# Tuning a nanobody against DnaA

The nanobody covered a largely helical surface of DnaA, the bacterial replication initiator, here from Alphaproteobacteria. On this surface, leucine, valine and phenylalanine side chains lay among arginines and glutamates, with a loop running alongside.

Target sequence: MSQIALPLDWPPADEERDFVLGEPNRLAVRQLEHRGLWPVCACLLVGPRKSGRSLLGRLFAARASATLIDDAEGRPEEALFHAWNRAQAQRRPLLLIADAPPPLWPVALPDLRSRLAATPVARIEPPDEPLAAELIERLMARRGLPVPPTVALYLARRIERSYVAIHRAVDALDAAAHRRRRMPTIGTAREALESL

Starting nanobody: EVQLVESGGGLVQPGGSLRLSCAASGFTFRWYTMAWFRQAPGKEREFVAESFSGGKPDYGASVVGRFTMSRDDSKNTVYLQMNSLRAEDTAVYYCAAKDRFVVFGDYEYWGQGTLVTVSS

Backbone model:
């Protein structure tokens, strides 16, 4: 059984444990796990920003020795076209990360458009309530301010169901906890909600 | 100290049903993805189903629609309800566990297996 190599400035096992698996990302993770079933040697990972898509991509690339191109929509299309072809020729997986697949991602180069049309899409969905609660717990713990599950759930039930809203709520909870110089409680969460 | 103990295997006729159980101990159950695998004689081990707390189970193509996996975190137990059994379902069925926070990790704990024979 092999150990997974992680970025040099982070403990190997701890980065791997930062991704929060939940129903909204379950199928995407499974598609990446089963890259042997891909019809081409490439996959397009799409999803909202702050959903953990970049972390998932780095974890996959490390595991599969894959080429990773994050923010694919912001790259020169000719470079993406050549990277796609190179992945097939070398039989090395290519993972592209974008906000959305074509046609929402307007690809001008016809040769790239046709290759992306053949490329499987793995999609991270908007968060559900359980995932939102777990994300709040994990993000607060990462800041040294662990919260009880009841506090995380209280927030998760009262915020917009988006990854951006989750991160804004975590920022607000962090700020409220610092103002009180105490560990977060329901009262801290209520104050955080008022500041949103 | 980790133990996974399968039970419920046996002989059953084609078209019949059987329910397997796997009792787990030695780790915090909700922190682990649980799975069922099977291995028929002379064949490679085949994925059957997996489940993590808070997500729907995933199934292998050969069993989807016929098998149902469930977990009971309060009893540290997973189940595999096998319906519409066929001769090709004959295998030793294994329970397995992996750390759910290691997204692309391998299954690290395995039970001893329970034999299921589908025969007229």
């Amino acid at each position: 059984m092999s150990q997974i190599a992680l970025p040099l400035d982070w403990p190997p096992a701890d980065e791997e444990r930062d991704f929060v698996l939940g129903e909204p990302n379950r199928l995407a993770v499974r598609q990446l796990e089963h890259r042997g079933l891909w019809p081409v040697c490439a996959c397009l990972l799409v999803g909202p920003r702050k959903s953990g898509r970049s972390l998932l991509g780095r974890l996959f690339a490390a595991r599969a020795s894959a080429t990773l191109i994050d923010d694919a929509e912001g790259r020169p299309e000719e470079a993406l076209f050549h990277a796609w072809n190179r992945a097939q020729a070398q039989r090395r997986p290519l993972l592209l990360i974008a906000d959305a697949p074509p046609p929402l991602w307007p690809v001008a180069l016809p040769d790239l458009r046709s290759r992306l049309a053949a490329t499987p899409v793995a999609r991270i969905e908007p968060p559900d309530e359980p995932l939102a609660a777990e994300l709040i717990e994990r993000l607060m713990a990462r800041r040294g301010l662990p919260v009880p599950p009841t506090v995380a759930l209280y927030l998760a039930r009262r915020i917009e169901r988006s990854y951006v809203a989750i991160h804004r709520a975590v920022d607000a909870l962090d700020a409220a906890a610092h103002r009180r110089r105490r560990m977060p409680t329901i009262g801290t969460a209520r104050e955080a909600l008022e500041s949103l | 100290e980790v133990q996974l103990v399968e039970s419920g295997g046996g002989l059953v006729q084609p078209g019949g049903s059987l329910r397997l159980s796997c009792a787990a101990s030695g780790f915090t159950f909700r922190w682990y993805t649980m799975a069922w695998f099977r291995q028929a004689p002379g064949k490679e081990r085949e994925f059957v189903a997996e489940s993590f707390s808070g997500g729907k189970p995933d199934y292998g193509a050969s069993v989807v629609g016929r098998f149902t996996m469930s977990r009971d975190d309060s009893k540290n137990t997973v189940y595999l309800q096998m319906n519409s059994l066929r001769a090709e379902d004959t295998a030793v069925y294994y329970c397995a566990a992996k750390d759910r926070f290691v997204v692309f990790g391998d299954y690290e704990y395995w039970g001893q297996g329970t034999l299921v024979t589908v025969s007229s």

All structures and outcomes here were computed, and none was measured in an experiment. Residues are numbered sequentially along each chain, without an antibody numbering scheme.

## The CDR2 and CDR3 footprint

Trial 1 made D99W in CDR3, replacing an aspartate that formed a salt bridge with target R17. It ranked worse than the starting design, which remained the current lead. The tryptophan lay against target P11, while binder F101 gained target V20 and lost R138. The new packing apparently did not make up for the charge pair.

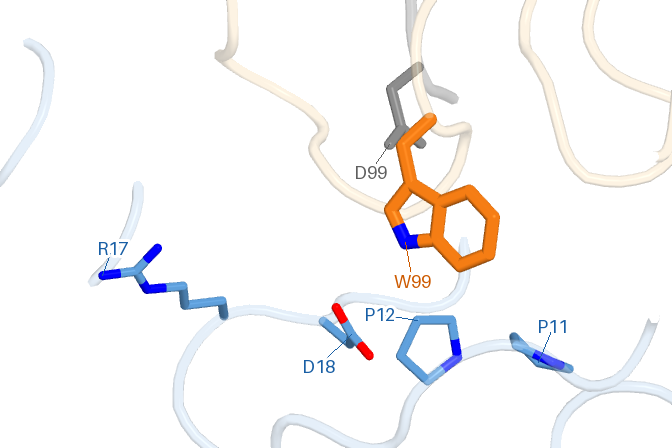
D99W near target P11, P12, R17 and D18, with the old side chain gray, the new one orange and target residues blue. Each close-up shows one of several predicted models, with close polar atoms joined by dashes; only those that persist from model to model count as bonds in the text.

In trial 2, P57G replaced a CDR2 proline that only grazed target R26. Predicted affinity was lower. Glycine made no lasting contact, although binder V103 reached target L59 and binder E50 no longer sat near the like-charged target E33. Proline restricts the backbone and may have helped hold the loop's shape.

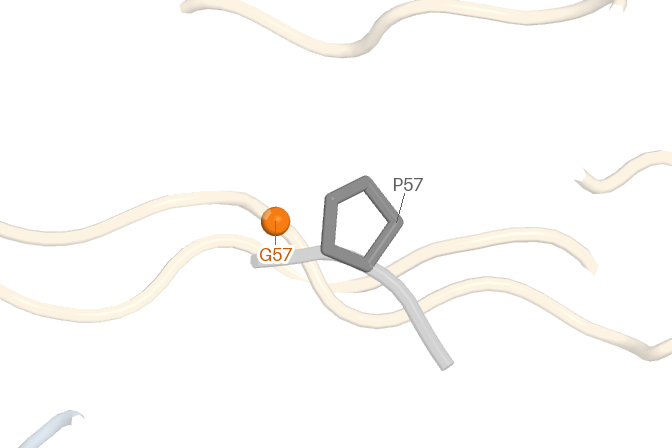
P57G, with no target residue near enough to be drawn.

Binder F52, also in CDR2, rested on target L21, G22 and R26 before trial 3 introduced F52L. The calculation disfavored it. Leucine kept only L21, and among other shifts, binder K56 lost its hydrogen bond to target E23 and binder K98 its salt bridge to target E33. The smaller side chain probably covered this patch less well.

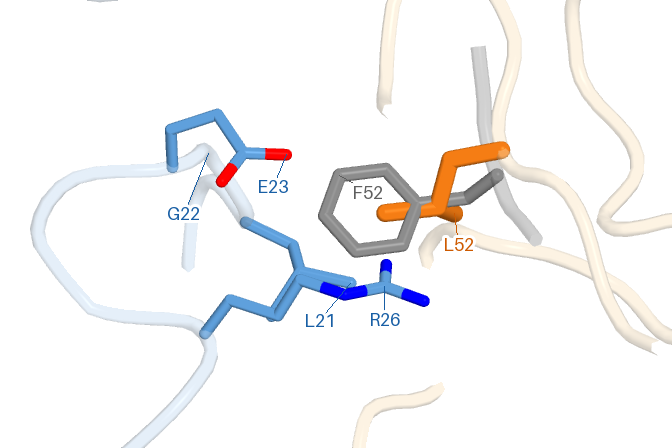
F52L beside target L21, G22, E23 and R26.

Trial 4, Y59F, removed the hydroxyl from a CDR2 tyrosine that brushed target R30. The variant ranked worse. Phenylalanine had no steady contact with the target, but so small a difference does not clearly explain the result.

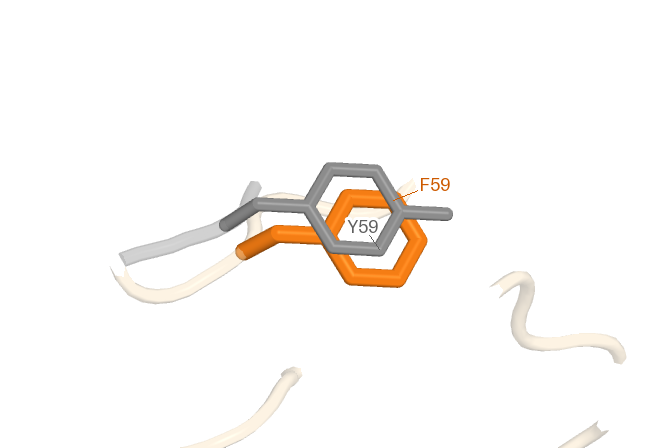
Y59F, with no target residue within drawing distance.

Trial 5 tested F101R in CDR3, where the ring had packed against target R17 and R138. This mutation was predicted to boost binding, and the variant became the current lead. Arginine kept only the contact with R17. The contacts do not explain the gain, particularly as it brought two positive side chains together.

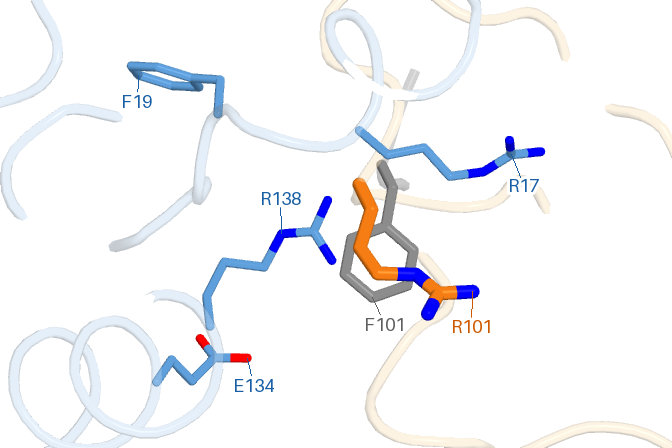
F101R among target R17, F19, E134 and R138.

## Polar edges of the site

With F101R carried forward, trial 6 made K98S, shortening a CDR3 lysine that now only just reached target E33. Predicted affinity was far lower. Serine had no stable target contact, and binder K56 stopped packing against target E23. A positive charge near E33 may have mattered even without a close pairing.

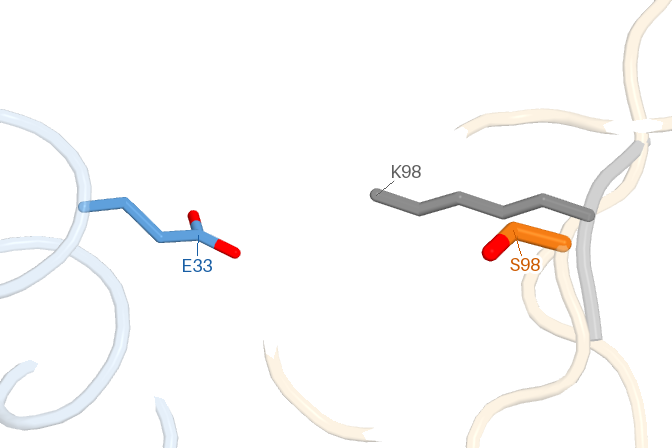
K98S and target E33.

In trial 7, G54N added a side chain to a CDR2 glycine lying at the fringe of target E23. It ranked worse than the current lead. Asparagine found no steady partner, and the backbone hydrogen bond between binder K56 and target E23 disappeared. Glycine may have allowed a turn that positioned this bond.

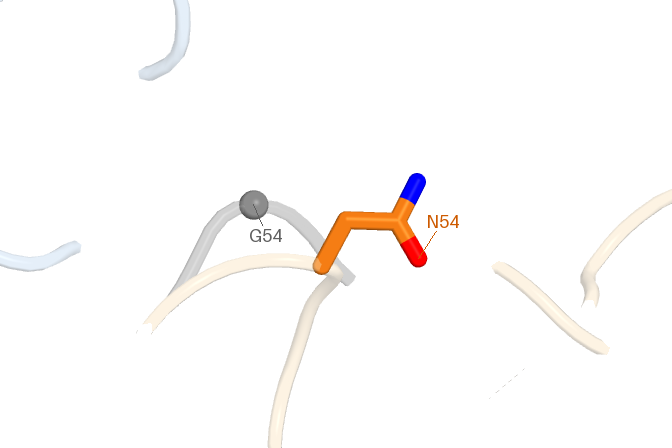
G54N, with the old binder laid onto the new pose and no target residue close enough to show.

Trial 8 changed that nearby lysine through K56W; it had both packed against target E23 and made the backbone hydrogen bond. The calculation strongly disfavored the mutation. Tryptophan made backbone hydrogen bonds with target E23 and R26, but the E23 packing was gone, as was that of binder D58 on target R30. A flexible, positive side chain likely suited the glutamate better than a bulky ring.

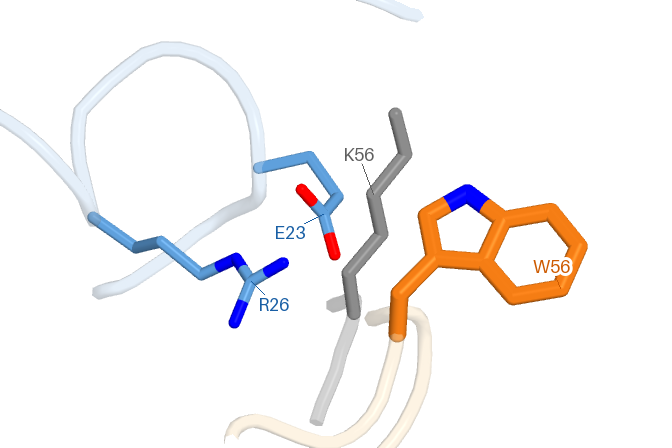
K56W next to target E23 and R26.

The nanobody's own R30, in CDR1, formed a salt bridge with target E137 and was replaced in trial 9 by R30S. Predicted affinity was essentially unchanged, and the mutation was not kept. Serine made no persistent contact, suggesting that the bridge contributed little, as often happens when water competes for exposed charges.

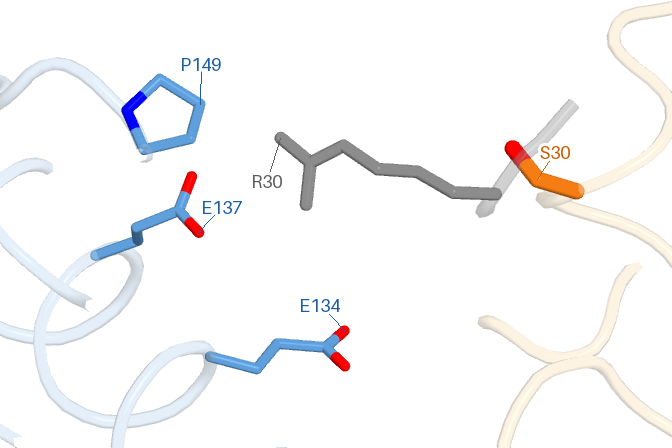
Binder mutation R30S near target E134, E137 and P149.

## The tip of CDR3

Trial 10 introduced V103E at a valine nestled against target F19, V29, L56 and L59. The design ranked far worse. It could not be placed on the target with confidence, so its contacts are unknown. The likely problem was the cost of moving a charge out of water and into nonpolar surroundings.

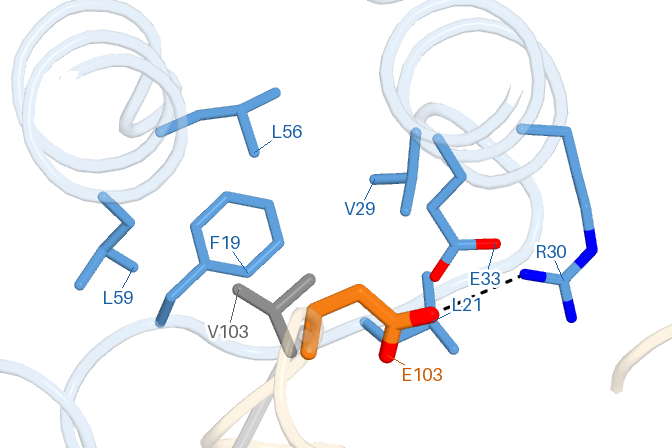
V103E with target F19, L21, V29, L56 and L59 among the residues shown.

Next door, trial 11 made F104D. The phenylalanine had packed against target L32, E33, L56, L59, F60 and R63, with a backbone hydrogen bond to R63. The mutation was predicted to diminish binding sharply, and no reliable pose emerged. Aspartate presumably left the ring's space unfilled while bringing a negative charge near the leucines and E33.

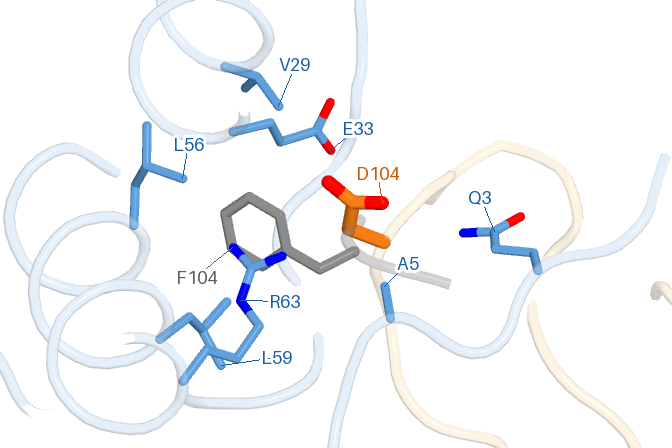
F104D with surrounding target residues, including V29, E33, L56, L59 and R63.

## The flanks of CDR3 and the target loop

Trial 12 returned to the binder lysine that skimmed target E33, this time with K98R. The calculation favored it, making K98R/F101R the current lead. Arginine formed a salt bridge with E33, probably helped by its longer reach and broad charged group. Together with the serine result, this suggested a need for a positive charge that extends to the glutamate.

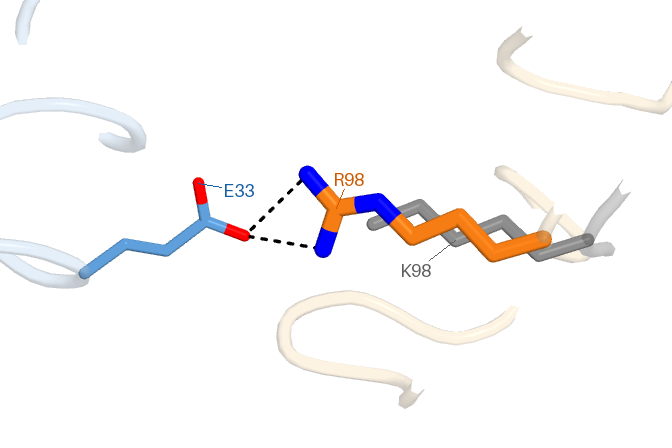
K98R and target E33.

In trial 13, R100F replaced a CDR3 arginine that hydrogen-bonded to the backbone of target L21 and formed a salt bridge with target E134. Predicted affinity was much lower. Phenylalanine leaned on L21, and binder V102 picked up target E16, but nonpolar contact seemed a poor substitute for the lost polar bonds.

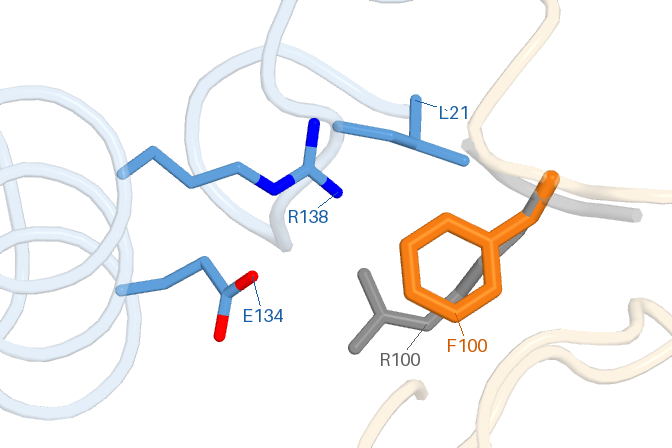
R100F near target L21, E134 and R138.

Trial 14, F52W, enlarged the CDR2 ring that covered target L21, G22 and R26. It ranked far worse. Tryptophan retained G22 and R26 but lost L21, while binder R101 gained target R138. Leucine and tryptophan each covered only part of the patch, so phenylalanine probably offered the closest match in shape.

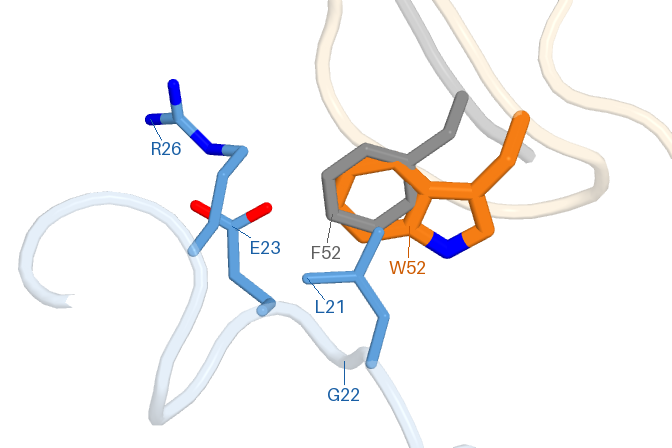
F52W beside target L21, G22, E23 and R26.

With R100S, trial 15 put a small polar residue in place of the arginine linking target L21 and E134. This was predicted to diminish binding. Serine scarcely reached L21, and binder D58 lost its packing on target R26. The side chain was likely too short to reproduce arginine's bonds.

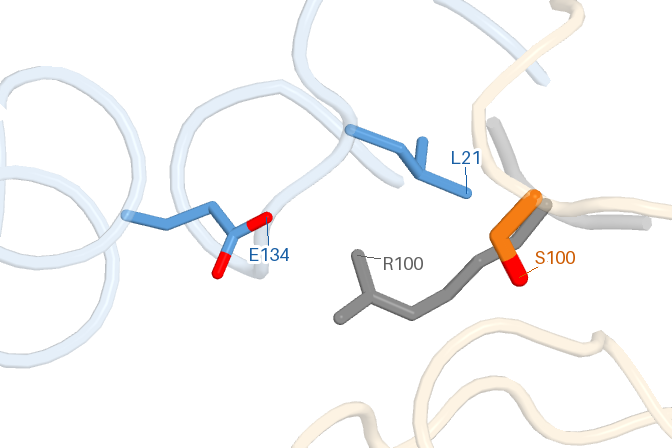
R100S near target L21 and E134.

Trial 16 used D106E to lengthen a CDR3 aspartate that was paired with target R63. The variant ranked about level with the current lead and was not adopted. Glutamate preserved the salt bridge, and binder V102 gained contact with target E16. The pairing appeared to tolerate either length of acidic side chain.

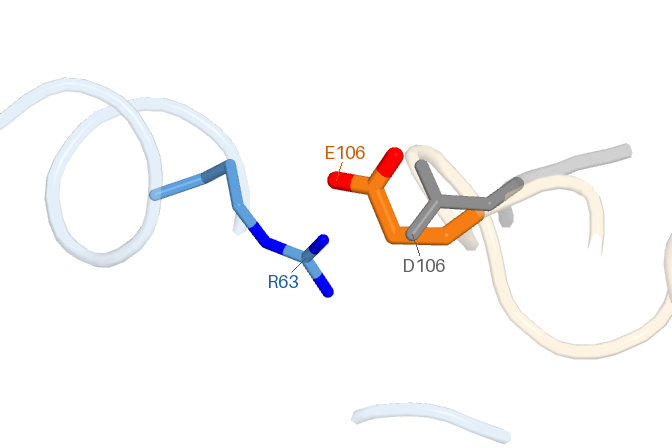
D106E and target R63.

Trial 17 made R100Y, again replacing the arginine bonded to the target's L21 backbone and E134. The calculation heavily disfavored it. Tyrosine packed against L21 and hydrogen-bonded to E134, but a neutral hydroxyl apparently could not replace both the charge pair and the backbone bond. Both aromatic replacements fared worse than serine, hinting at an added cost for a rigid ring.

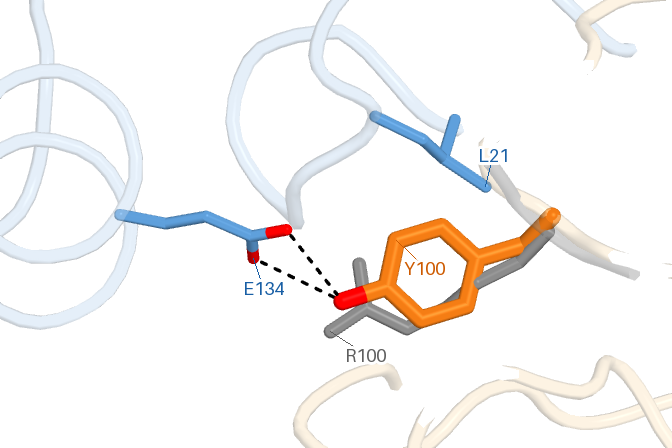
R100Y near target L21 and E134.

## The whole interface

The best design overall was K98R/F101R. It ranked far better than the starting nanobody, and its interface was predicted with confidence.

Final nanobody: EVQLVESGGGLVQPGGSLRLSCAASGFTFRWYTMAWFRQAPGKEREFVAESFSGGKPDYGASVVGRFTMSRDDSKNTVYLQMNSLRAEDTAVYYCAARDRRVVFGDYEYWGQGTLVTVSS

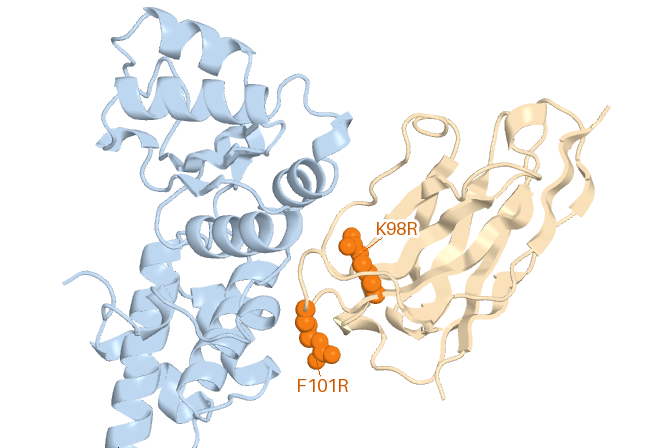
The final complex, with the target pale blue, the binder pale orange and the side chains changed by K98R/F101R as orange spheres.

On this surface, the predictions favored a hydrophobic CDR3 tip, with binder V103 and F104 seated on the patch around target F19, V29, L56, L59 and F60. Around the tip they favored arginine at binder position 98 to reach target E33, and at 100 to link target L21 and E134. Arginine was also preferred to phenylalanine at binder position 101, for unclear reasons. Either acidic residue served at 106, and the CDR1 salt bridge appeared dispensable.

In CDR2, the predictions favored phenylalanine at 52 across the target loop and lysine at 56 beside target E23, with binder G54, P57 and Y59 left intact. They argued against putting acidic residues in the hydrophobic tip, making position 52 smaller or larger, shortening 98 or 100 to serine, and trading the charged side chains at binder positions 56, 99 and 100 for aromatic bulk.